Biochemist: The target is 3-aminobutyryl-CoA deaminase: MNAVTAQLRIRIGQEEAHYGGELVDGARLLRLFGDLVTEITIRTDGDEGLLAEYSEVRFTAPVRPGDFIEATAQLVRSTKLRRFVALEARKVIASCDTSPSAAQPLAEPITVCTANAVTVVPKPKRSSPPDSSRHRSDKDTVLTGGR

The starting design is a 64-residue minibinder: NRRRRFARALQALREEQQRKLERILRRASANGGMSPEVVQEFIEAFASFVRSLDRILAEFDRQQ

Co-folded model of the target and the binder:
């Protein structure tokens, strides 16, 4: 099964530092993840869906003005109504403390946040068969625990 | 206070999500296109999302 992915790359501006100019809060990263998850479900289902869950959210390094963040999302599993997405944000250019404009490309990106997400979508991923000569739904034939 | 600001930012995400749920439910009512089962899934999804934000804030406290 081919991976469905989404990616955003942003530079963190000075206007995003609301804590005395030094740090960007984790909610900014969660908003970025929400945008990526929305793109994933648009690509899979043509619908924005509804983000239902974050799990295992970890903030693993600080984010500062001047940093460049590259965030990725990857669809890892689908069920009838749910899409499971793995998320990672990584710092690829780090601002330096040595001067206001100094920055360093990183030989190895630094993970700043990881998460897993679940999104609910209004339609099944698979299209229905073209025609069913009897419109008994497959639900009637496969419901062993739902009754 | 960084925790207080973080909590406020998470609350903003919650409110945004609630408005999205309301829009979805309005469309379902207008179209008649979603089964009650799917509608229930969206309602439960919102409740789960709120619990996720609560866990995120609690974990933020542990890591700081």
């Amino acid at each position: 099964m081919n991976a469905v992915t989404a990616q955003l790359r942003i530079r963190i501006g000075q206007e995003e530092a609301h804590y005395g100019g030094e740090l960007v809060d984790g909610a900014r990263l969660l908003r970025l993840f929400g945008d990526l998850v929305t793109e994933i479900t648009i690509r899979t289902d043509g619908d924005e869906g509804l983000l239902a869950e974050y799990s295992e959210v970890r903030f693993t390094a600080p984010v500062r003005p001047g940093d460049f963040i590259e965030a990725t999302a990857q669809l890892v599993r689908s069920t009838k109504l749910r899409r499971f997405v793995a998320l990672e944000a990584r710092k690829v250019i780090a601002s330096c403390d040595t001067s206001p404009s100094a920055a360093q490309p990183l030989a190895e990106p630094i993970t700043v946040c990881t998460a897993n997400a679940v999104t609910v979508v209004p339609k099944p991923k698979r299209s229905s068969p073209p025609d069913s000569s009897r419109h008994r739904s497959d639900k009637d034939t496969v419901l062993t625990g739902g009754r | 206070n960084r925790r207080r600001r973080f909590a406020r930012a998470l609350q903003a995400l919650r409110e945004e999500q609630q408005r999205k749920l309301e829009r979805i439910l309005r469309r379902a009512s207008a179209n008649g296109g979603m089964s009650p089962e799917v509608v229930q899934e969206f309602i439960e999804a919102f409740a789960s999302f709120v619990r996720s934000l609560d866990r995120i804030l609690a974990e933020f406290d542990r890591q700081q």

How does it sit?

Structural biologist: Every structure and effect on binding here comes from a computed prediction, with nothing measured. The binder has two helices joined by a loop. The first runs from target Tyr19 past Leu30 and Arg31 to Leu50. The second covers target Leu81, Val120 and Pro122, then follows the strand from Leu50 to Tyr54, hydrogen bonding to its backbone.

Biochemist: The first round changes the binder's arginine 2 to lysine, serine 48 to arginine and phenylalanine 49 to alanine. Arg2 grazes the target, Ser48 and Phe49 hydrogen bond to target Ala52's backbone, and Phe49 rests against Leu51, Ala52 and Tyr54. Is this variant predicted to bind less well?

Structural biologist: Yes, less well. Ala49 keeps the backbone bond but loses target Leu51 and Tyr54, while Arg48 gives up its bond and approaches target Arg82. Lost packing and charge repulsion could both contribute. The starting design remains the parent sequence, the base for further mutations.

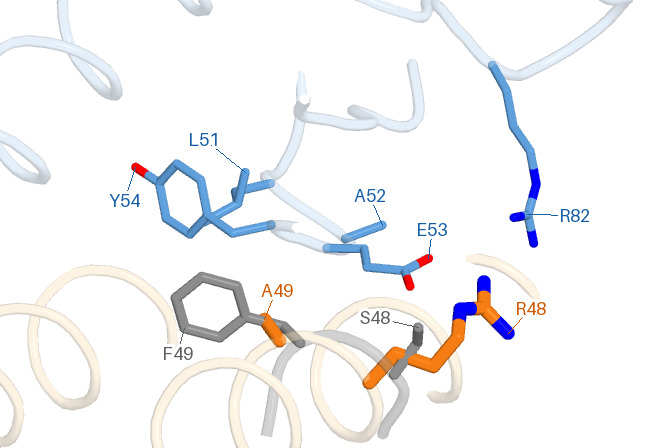
Phenylalanine 49 to alanine and serine 48 to arginine, old side chains gray and new orange, with target Leu51, Ala52, Tyr54 and Arg82 in blue. The close-ups each come from a single predicted structure, whose polar contacts are dashed; the description keeps to bonds found in a majority of the models.

Biochemist: Next come arginine 4 to glutamate and glutamine 17 to aspartate. Arg4 has no steady contact; Gln17 touches target Leu50 and bonds to Leu51's backbone. Is the binder likely to be stickier?

Structural biologist: No, it is predicted to be far less sticky. No reliable binding position emerges, so contacts cannot say which mutation is responsible.

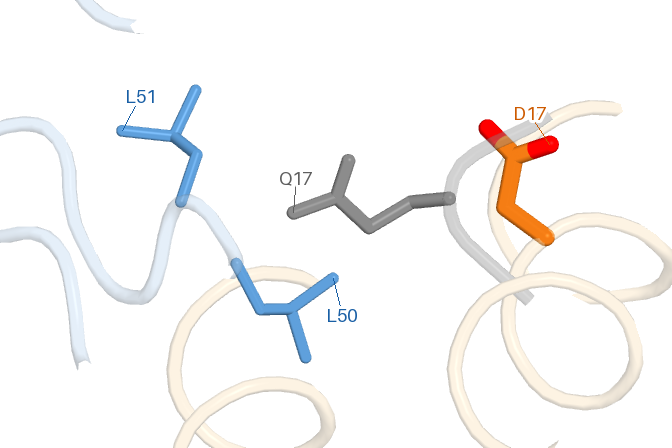
Glutamine 17 to aspartate, overlaid on the parent's pose beside target Leu50 and Leu51.

Biochemist: Take serine 29 to arginine and valine 38 to glutamate. Ser29 has no lasting partner, and Val38 nestles against target Leu81 and Pro122. Is predicted binding worse?

Structural biologist: Yes, far worse, with no convincing placement. A charge against that nonpolar patch may be costly, though the two mutations aren't separated.

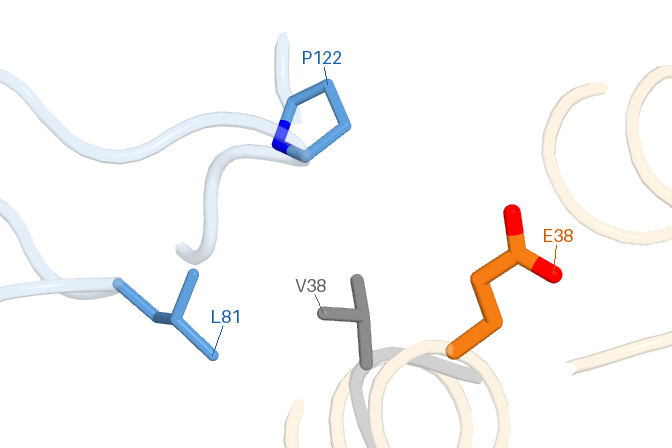
Valine 38 to glutamate, overlaid on the parent's pose beside target Leu81 and Pro122.

Biochemist: Now arginine 2 to glutamate, glutamate 16 to alanine and phenylalanine 42 to valine. Arg2 is peripheral, Glu16 forms a salt bridge with target Arg31, and Phe42 covers target Leu50 and Val120 through Pro122. Estimate whether binding improves, suffers or holds.

Structural biologist: It is predicted to improve, and this becomes the parent sequence. The salt bridge goes and Val42 keeps only target Pro122. However, binder Ile24 gains Pro122, binder Gln17 packs against Leu51, and binder Gly33 makes a backbone bond with target Lys125. Perhaps the smaller valine lets that target loop settle closer, but no mutation earns the credit alone.

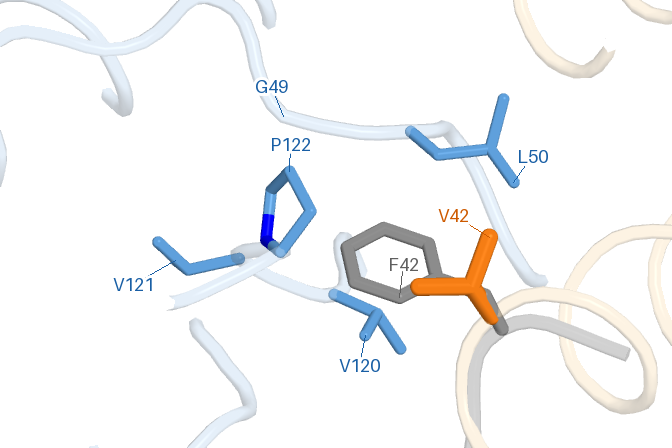
Phenylalanine 42 to valine, with target Leu50, Val120, Val121 and Pro122.

Biochemist: Consider arginine 5 to serine, glutamate 41 to methionine and valine 42 to phenylalanine. Arg5 touches target His18 and Tyr19, Glu41 touches target Leu81 and pairs with Arg82, and Val42 meets target Pro122. Should this bind less well than the parent sequence?

Structural biologist: No, about as well in the prediction, so the parent stays. Ser5 makes only faint contact, Met41 trades the salt bridge for target Val120, and Phe42 regains target Leu50 and Val120. The recent gains at binder Gln17, Ile24 and Gly33 vanish, possibly offsetting the added packing.

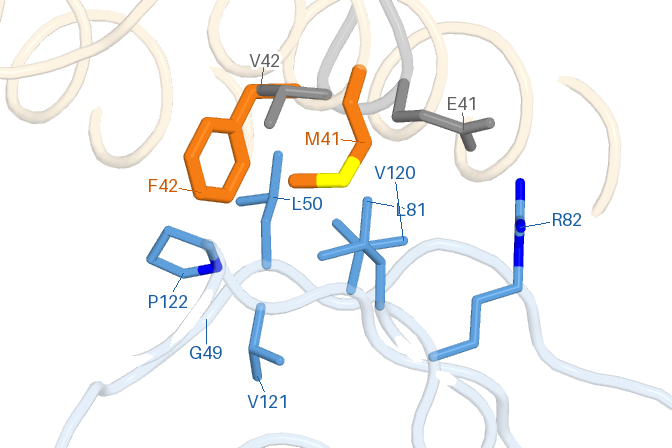
Glutamate 41 to methionine and valine 42 to phenylalanine, with target Leu50, Leu81, Arg82, Val120 and Pro122.

Biochemist: What about glutamine 17 to aspartate with leucine 21 to isoleucine? Gln17 packs and hydrogen bonds at target Leu51; Leu21 skims target Leu50. Likely stickier?

Structural biologist: No, far less sticky by prediction. Ile21 contacts target Leu50, but Asp17 scarcely reaches Leu51, and binder Val38 and Val42 lose target Leu81 and Pro122, respectively. Losing the backbone bond in this combination may matter.

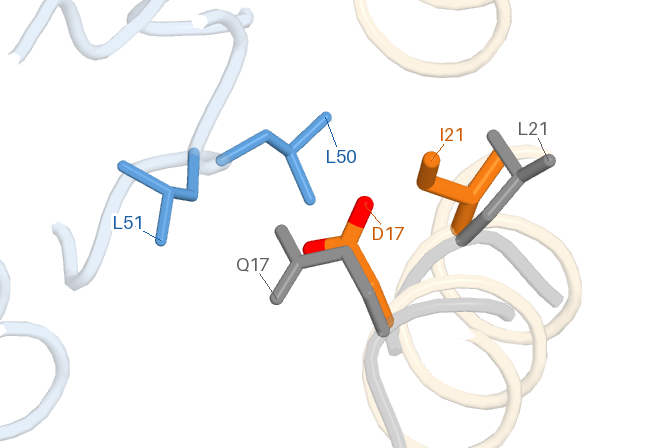
Glutamine 17 to aspartate and leucine 21 to isoleucine, with target Leu50 and Leu51.

Biochemist: This round has arginine 5 to leucine and alanine 45 to arginine. Arg5 lies against target His18 and Tyr19, Ala45 against target Ala52 and Val120. Is computed binding worse?

Structural biologist: Yes, far worse. Both positions keep their partners, but Arg45 sits near the positive target Arg82, and contacts with target Leu30, Leu50 and Lys125 are lost elsewhere. Its bulk and charge may displace the binder.

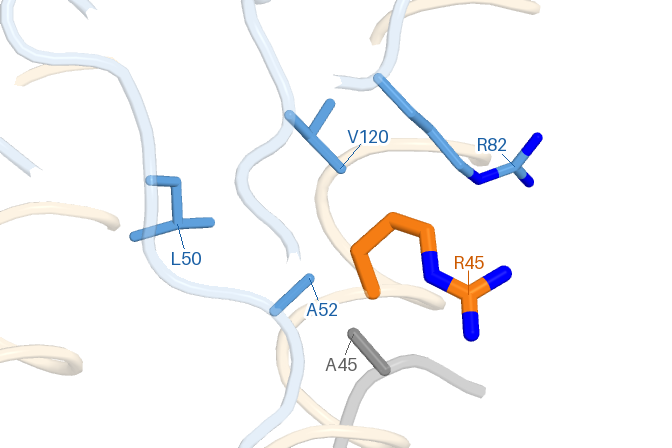
Alanine 45 to arginine, with target Ala52, Arg82 and Val120.

Biochemist: Next are arginine 5 to glutamine, leucine 21 to serine and isoleucine 56 to alanine. Arg5 meets target His18 and Tyr19, Leu21 brushes target Leu50, and Ile56 sits among target Leu30, Tyr54 and Val57. Your estimate?

Structural biologist: Predicted binding is greatly impaired. Gln5 keeps target Tyr19 and Ser21 touches Leu50, but Ala56 hardly reaches its patch, and packing on target Pro122 thins. Lost hydrophobic burial is a plausible cause.

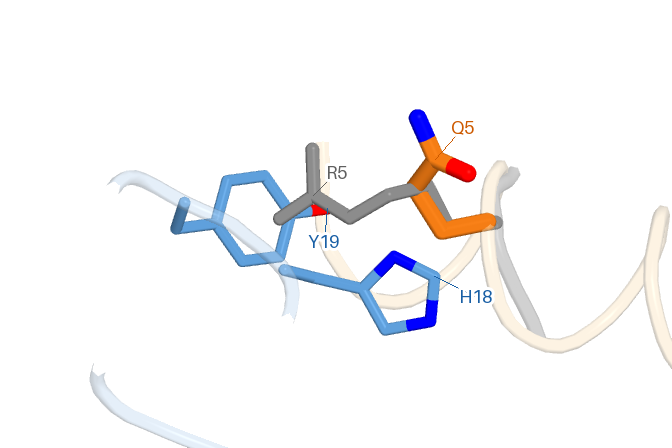
Arginine 5 to glutamine, with target His18 and Tyr19.

Biochemist: Take leucine 13 to tyrosine, arginine 23 to histidine and alanine 45 to phenylalanine. Leu13 contacts target Leu30 and Arg31, Arg23 pairs with target Glu48, and Ala45 faces target Ala52 and Val120. Should this bind less well?

Structural biologist: Yes, far less well, as modelled. Tyr13 adds hydrogen bonds to target Leu30 and Tyr54, and Phe45 keeps its neighbours. But His23 lacks the salt bridge, and binder Gln17 lets go of target Leu51. The larger rings may prop the interface apart.

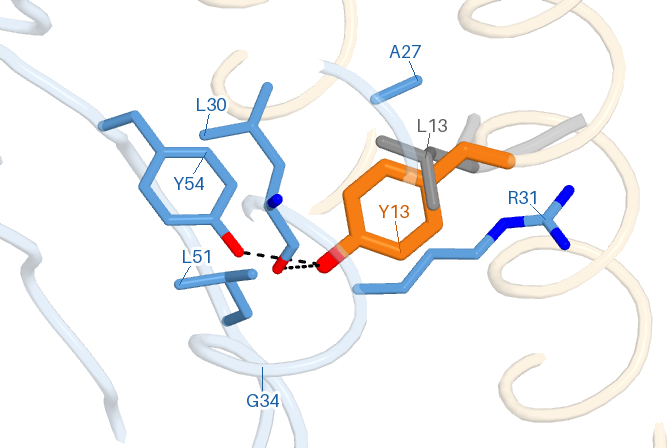
Leucine 13 to tyrosine, with target Leu30, Arg31, Leu51 and Tyr54.

Biochemist: And alanine 9 to valine with leucine 13 to phenylalanine? Ala9 grazes target Asp25 and Ala27; Leu13 rests on target Leu30 and Arg31. Likely stickier?

Structural biologist: No, it is expected to be less sticky. Val9 meets target Ala27 and Arg28, and Phe13 adds target Leu51 and Tyr54, yet binder Phe6 and Gln17 lose some packing. Extra bulk seems to come at the neighbours' expense.

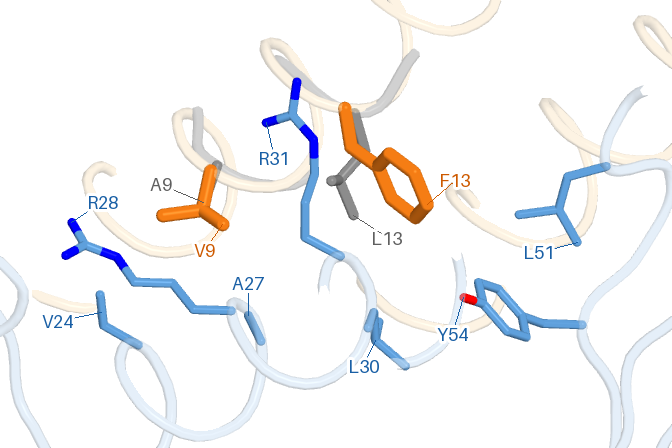
Leucine 13 to phenylalanine and alanine 9 to valine, with target Ala27, Arg28, Leu30, Leu51 and Tyr54.

Biochemist: Now lysine 20 to glutamate, leucine 21 to methionine and serine 52 to glutamine. Lys20 pairs with target Glu48, bonds to Gly49's backbone and touches Leu50, which binder Leu21 skims. Ser52 lies along target Glu53 and bonds to Tyr54's backbone. Is predicted binding worse?

Structural biologist: Yes, far worse, and the complex has no dependable arrangement. Glu20 might repel target Glu48, and glutamine may fit poorly against the strand, but both are conjecture.

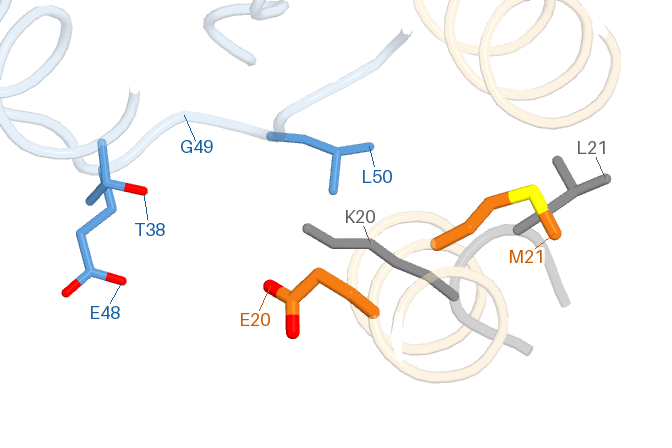
Lysine 20 to glutamate and leucine 21 to methionine, with target Glu48, Gly49 and Leu50.

Biochemist: This round pairs alanine 9 to glycine with glutamine 17 to aspartate. Ala9 brushes target Asp25 and Ala27; Gln17 packs and hydrogen bonds at target Leu51. Estimate the effect.

Structural biologist: Predicted binding improves, making this the parent sequence. Gly9 just grazes target Ala27, while Asp17 keeps the backbone bond and packs against target Leu50 and Leu51. Aspartate appears earlier in two much poorer variants, so context evidently matters. Perhaps glycine lets the helix approach closely enough for the shorter side chain.

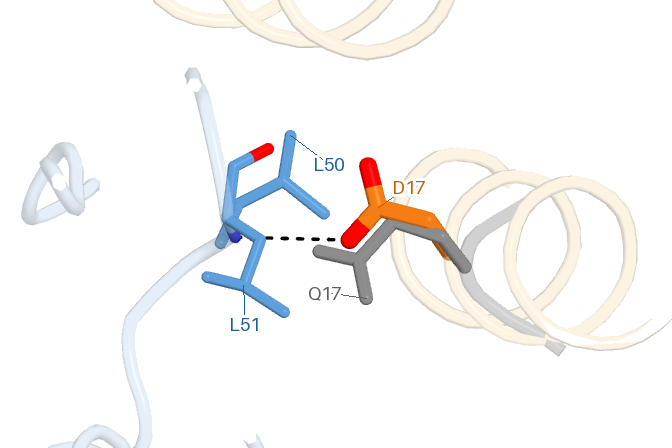
Glutamine 17 to aspartate, with target Leu50 and Leu51.

Biochemist: Consider lysine 20 to glutamine and glutamate 41 to alanine. The old residues form salt bridges with target Glu48 and Arg82, respectively. Should this bind less well?

Structural biologist: No, about as well by prediction, and the parent stays. Gln20 hydrogen bonds to target Glu48 and Gly49, and binder Arg23 pairs with Glu48, which may compensate. Ala41 makes little contact, suggesting that bridge is dispensable.

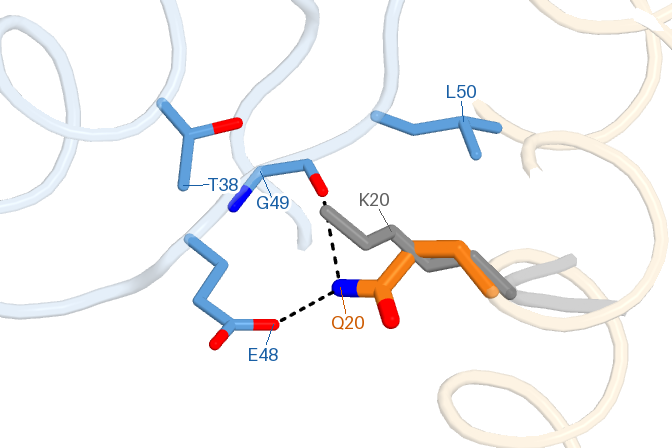
Lysine 20 to glutamine, with target Glu48, Gly49 and Leu50.

Biochemist: Then lysine 20 to glutamine with methionine 34 to glutamate. Lys20 engages target Glu48 through Leu50, and Met34, in the binder's loop, touches target Pro122. Likely stickier?

Structural biologist: No, predicted stickiness is about unchanged, so neither is kept. Gln20 and Arg23 behave as before. Glu34 only brushes target Lys123, and binder Val42 loses target Pro122, apparently at little net cost.

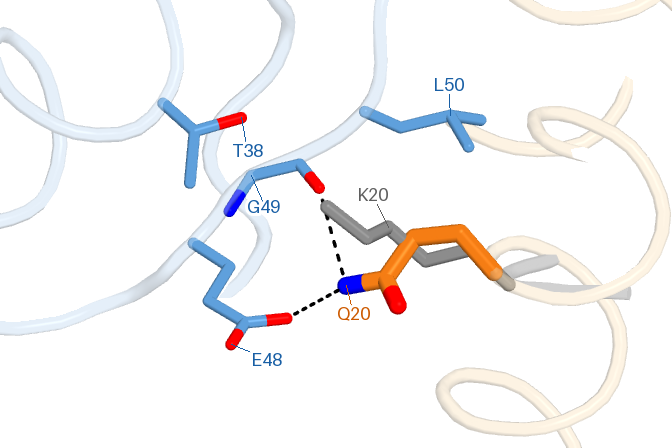
Lysine 20 to glutamine, with target Thr38, Glu48, Gly49 and Leu50.

Biochemist: Next are leucine 21 to alanine, glycine 33 to isoleucine and phenylalanine 49 to leucine. Leu21 touches target Leu50, Gly33 bonds to target Lys125, and Phe49 spans target Leu51, Ala52 and Tyr54. Is modelled binding worse?

Structural biologist: Yes, worse. Ala21 still touches target Leu50, but Ile33 swaps the backbone bond for contact with target Pro124, and Leu49 falls short of Tyr54. Either loss could contribute.

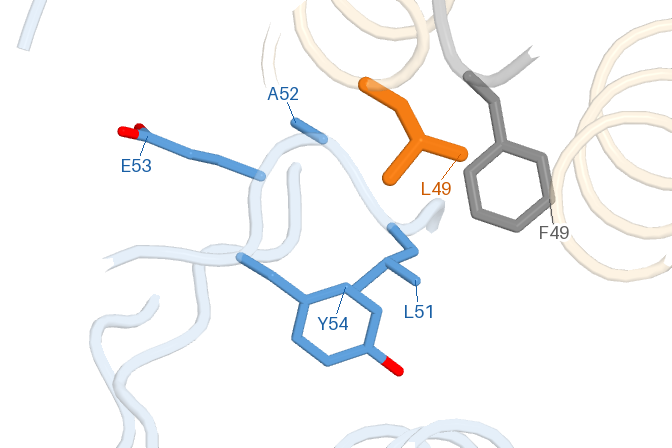
Phenylalanine 49 to leucine, with target Leu51, Ala52 and Tyr54.

Biochemist: Take lysine 20 to alanine, glutamate 41 to aspartate and phenylalanine 49 to glutamine. Lys20 holds target Glu48 through Leu50, Glu41 meets target Leu81 and Arg82, and Phe49 covers target Leu51, Ala52 and Tyr54. Your estimate?

Structural biologist: Computed binding is greatly impaired. Asp41 keeps its salt bridge, but Ala20 loses lysine's polar bonds and Gln49 misses target Tyr54. Weakening both ends of the strand contact probably adds up.

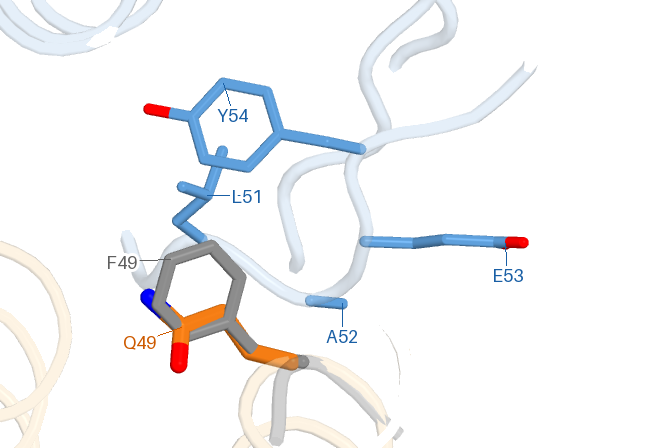
Phenylalanine 49 to glutamine, with target Leu51, Ala52 and Tyr54.

Biochemist: Now glycine 33 to alanine, glutamate 37 to tyrosine and alanine 45 to leucine. Gly33 bonds to target Lys125, Glu37 has no steady partner, and Ala45 meets target Ala52 and Val120. Should this bind less well?

Structural biologist: Yes, far less well in the prediction, which finds no trustworthy placement. Crowding at position 45 would fit the arginine and phenylalanine variants too, although none isolates it.

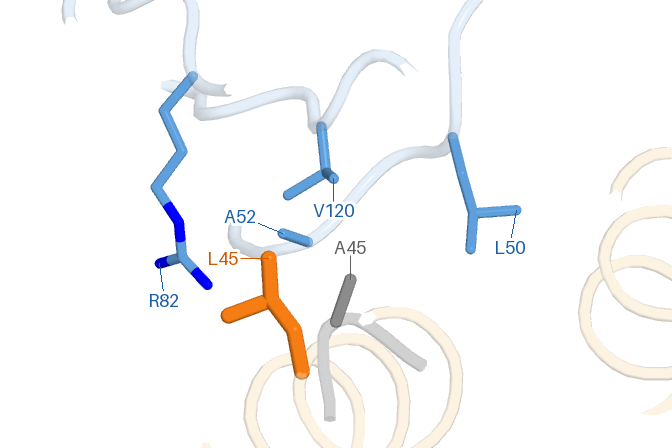
Alanine 45 to leucine, overlaid on the parent's pose beside target Ala52, Arg82 and Val120.

Biochemist: Consider leucine 21 to isoleucine, serine 48 to tryptophan and serine 52 to tryptophan. Leu21 touches target Leu50, and the serines bond to the backbone of target Ala52 and Tyr54. Likely stickier?

Structural biologist: No, it is predicted to be far less sticky, without a settled pose. Tryptophans probably cannot fit where serines approach the strand so closely, though Ile21 may contribute.

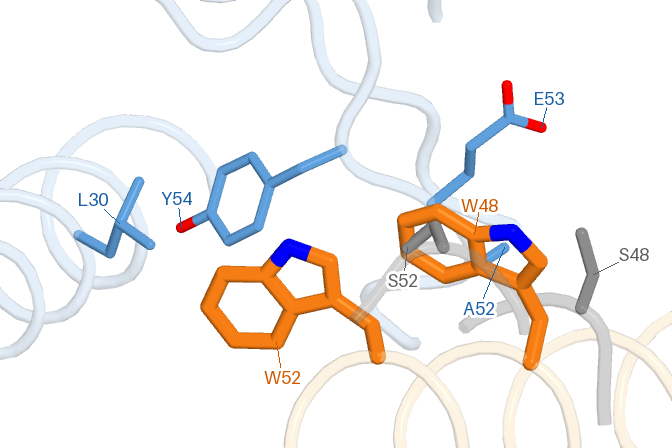
Serine 48 to tryptophan and serine 52 to tryptophan, with target Ala52, Glu53 and Tyr54.

Biochemist: Which design comes out best?

Structural biologist: The best predicted binder carries arginine 2 to glutamate, alanine 9 to glycine, glutamate 16 to alanine, glutamine 17 to aspartate and phenylalanine 42 to valine: NERRRFARGLQALREADQRKLERILRRASANGGMSPEVVQEVIEAFASFVRSLDRILAEFDRQQ

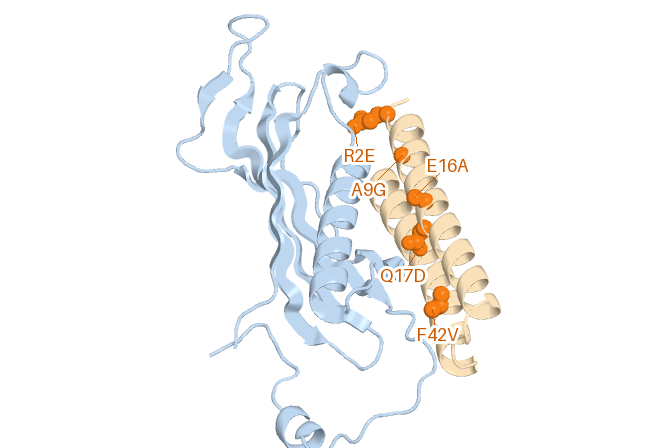
The final complex, target pale blue and binder pale orange, with side chains that differ from the start as orange spheres.

Biochemist: So what does this target want from a binder?

Structural biologist: The mutations come in groups, so individual preferences are inferences. The predictions favor a close fit along the target backbone from Gly49 to Tyr54, with hydrogen bonds from binder positions 17, 20, 48, 49 and 52. On the binder, that means serines at 48 and 52, phenylalanine at 49 reaching target Tyr54, lysine or glutamine at 20, and aspartate at 17 when accompanied by glycine at 9.

Around that strand, they favor nonpolar packing from binder Leu13, Val38 and Ile56, a small Ala45, and Gly33 beside target Lys125. The salt bridges from binder positions 16 and 41 appear optional. The predictions disfavor extra bulk at 13, 45, 48 and 52, smaller side chains at 49 and 56, positive charge near target Arg82, and negative charge facing target Glu48 or replacing binder Val38.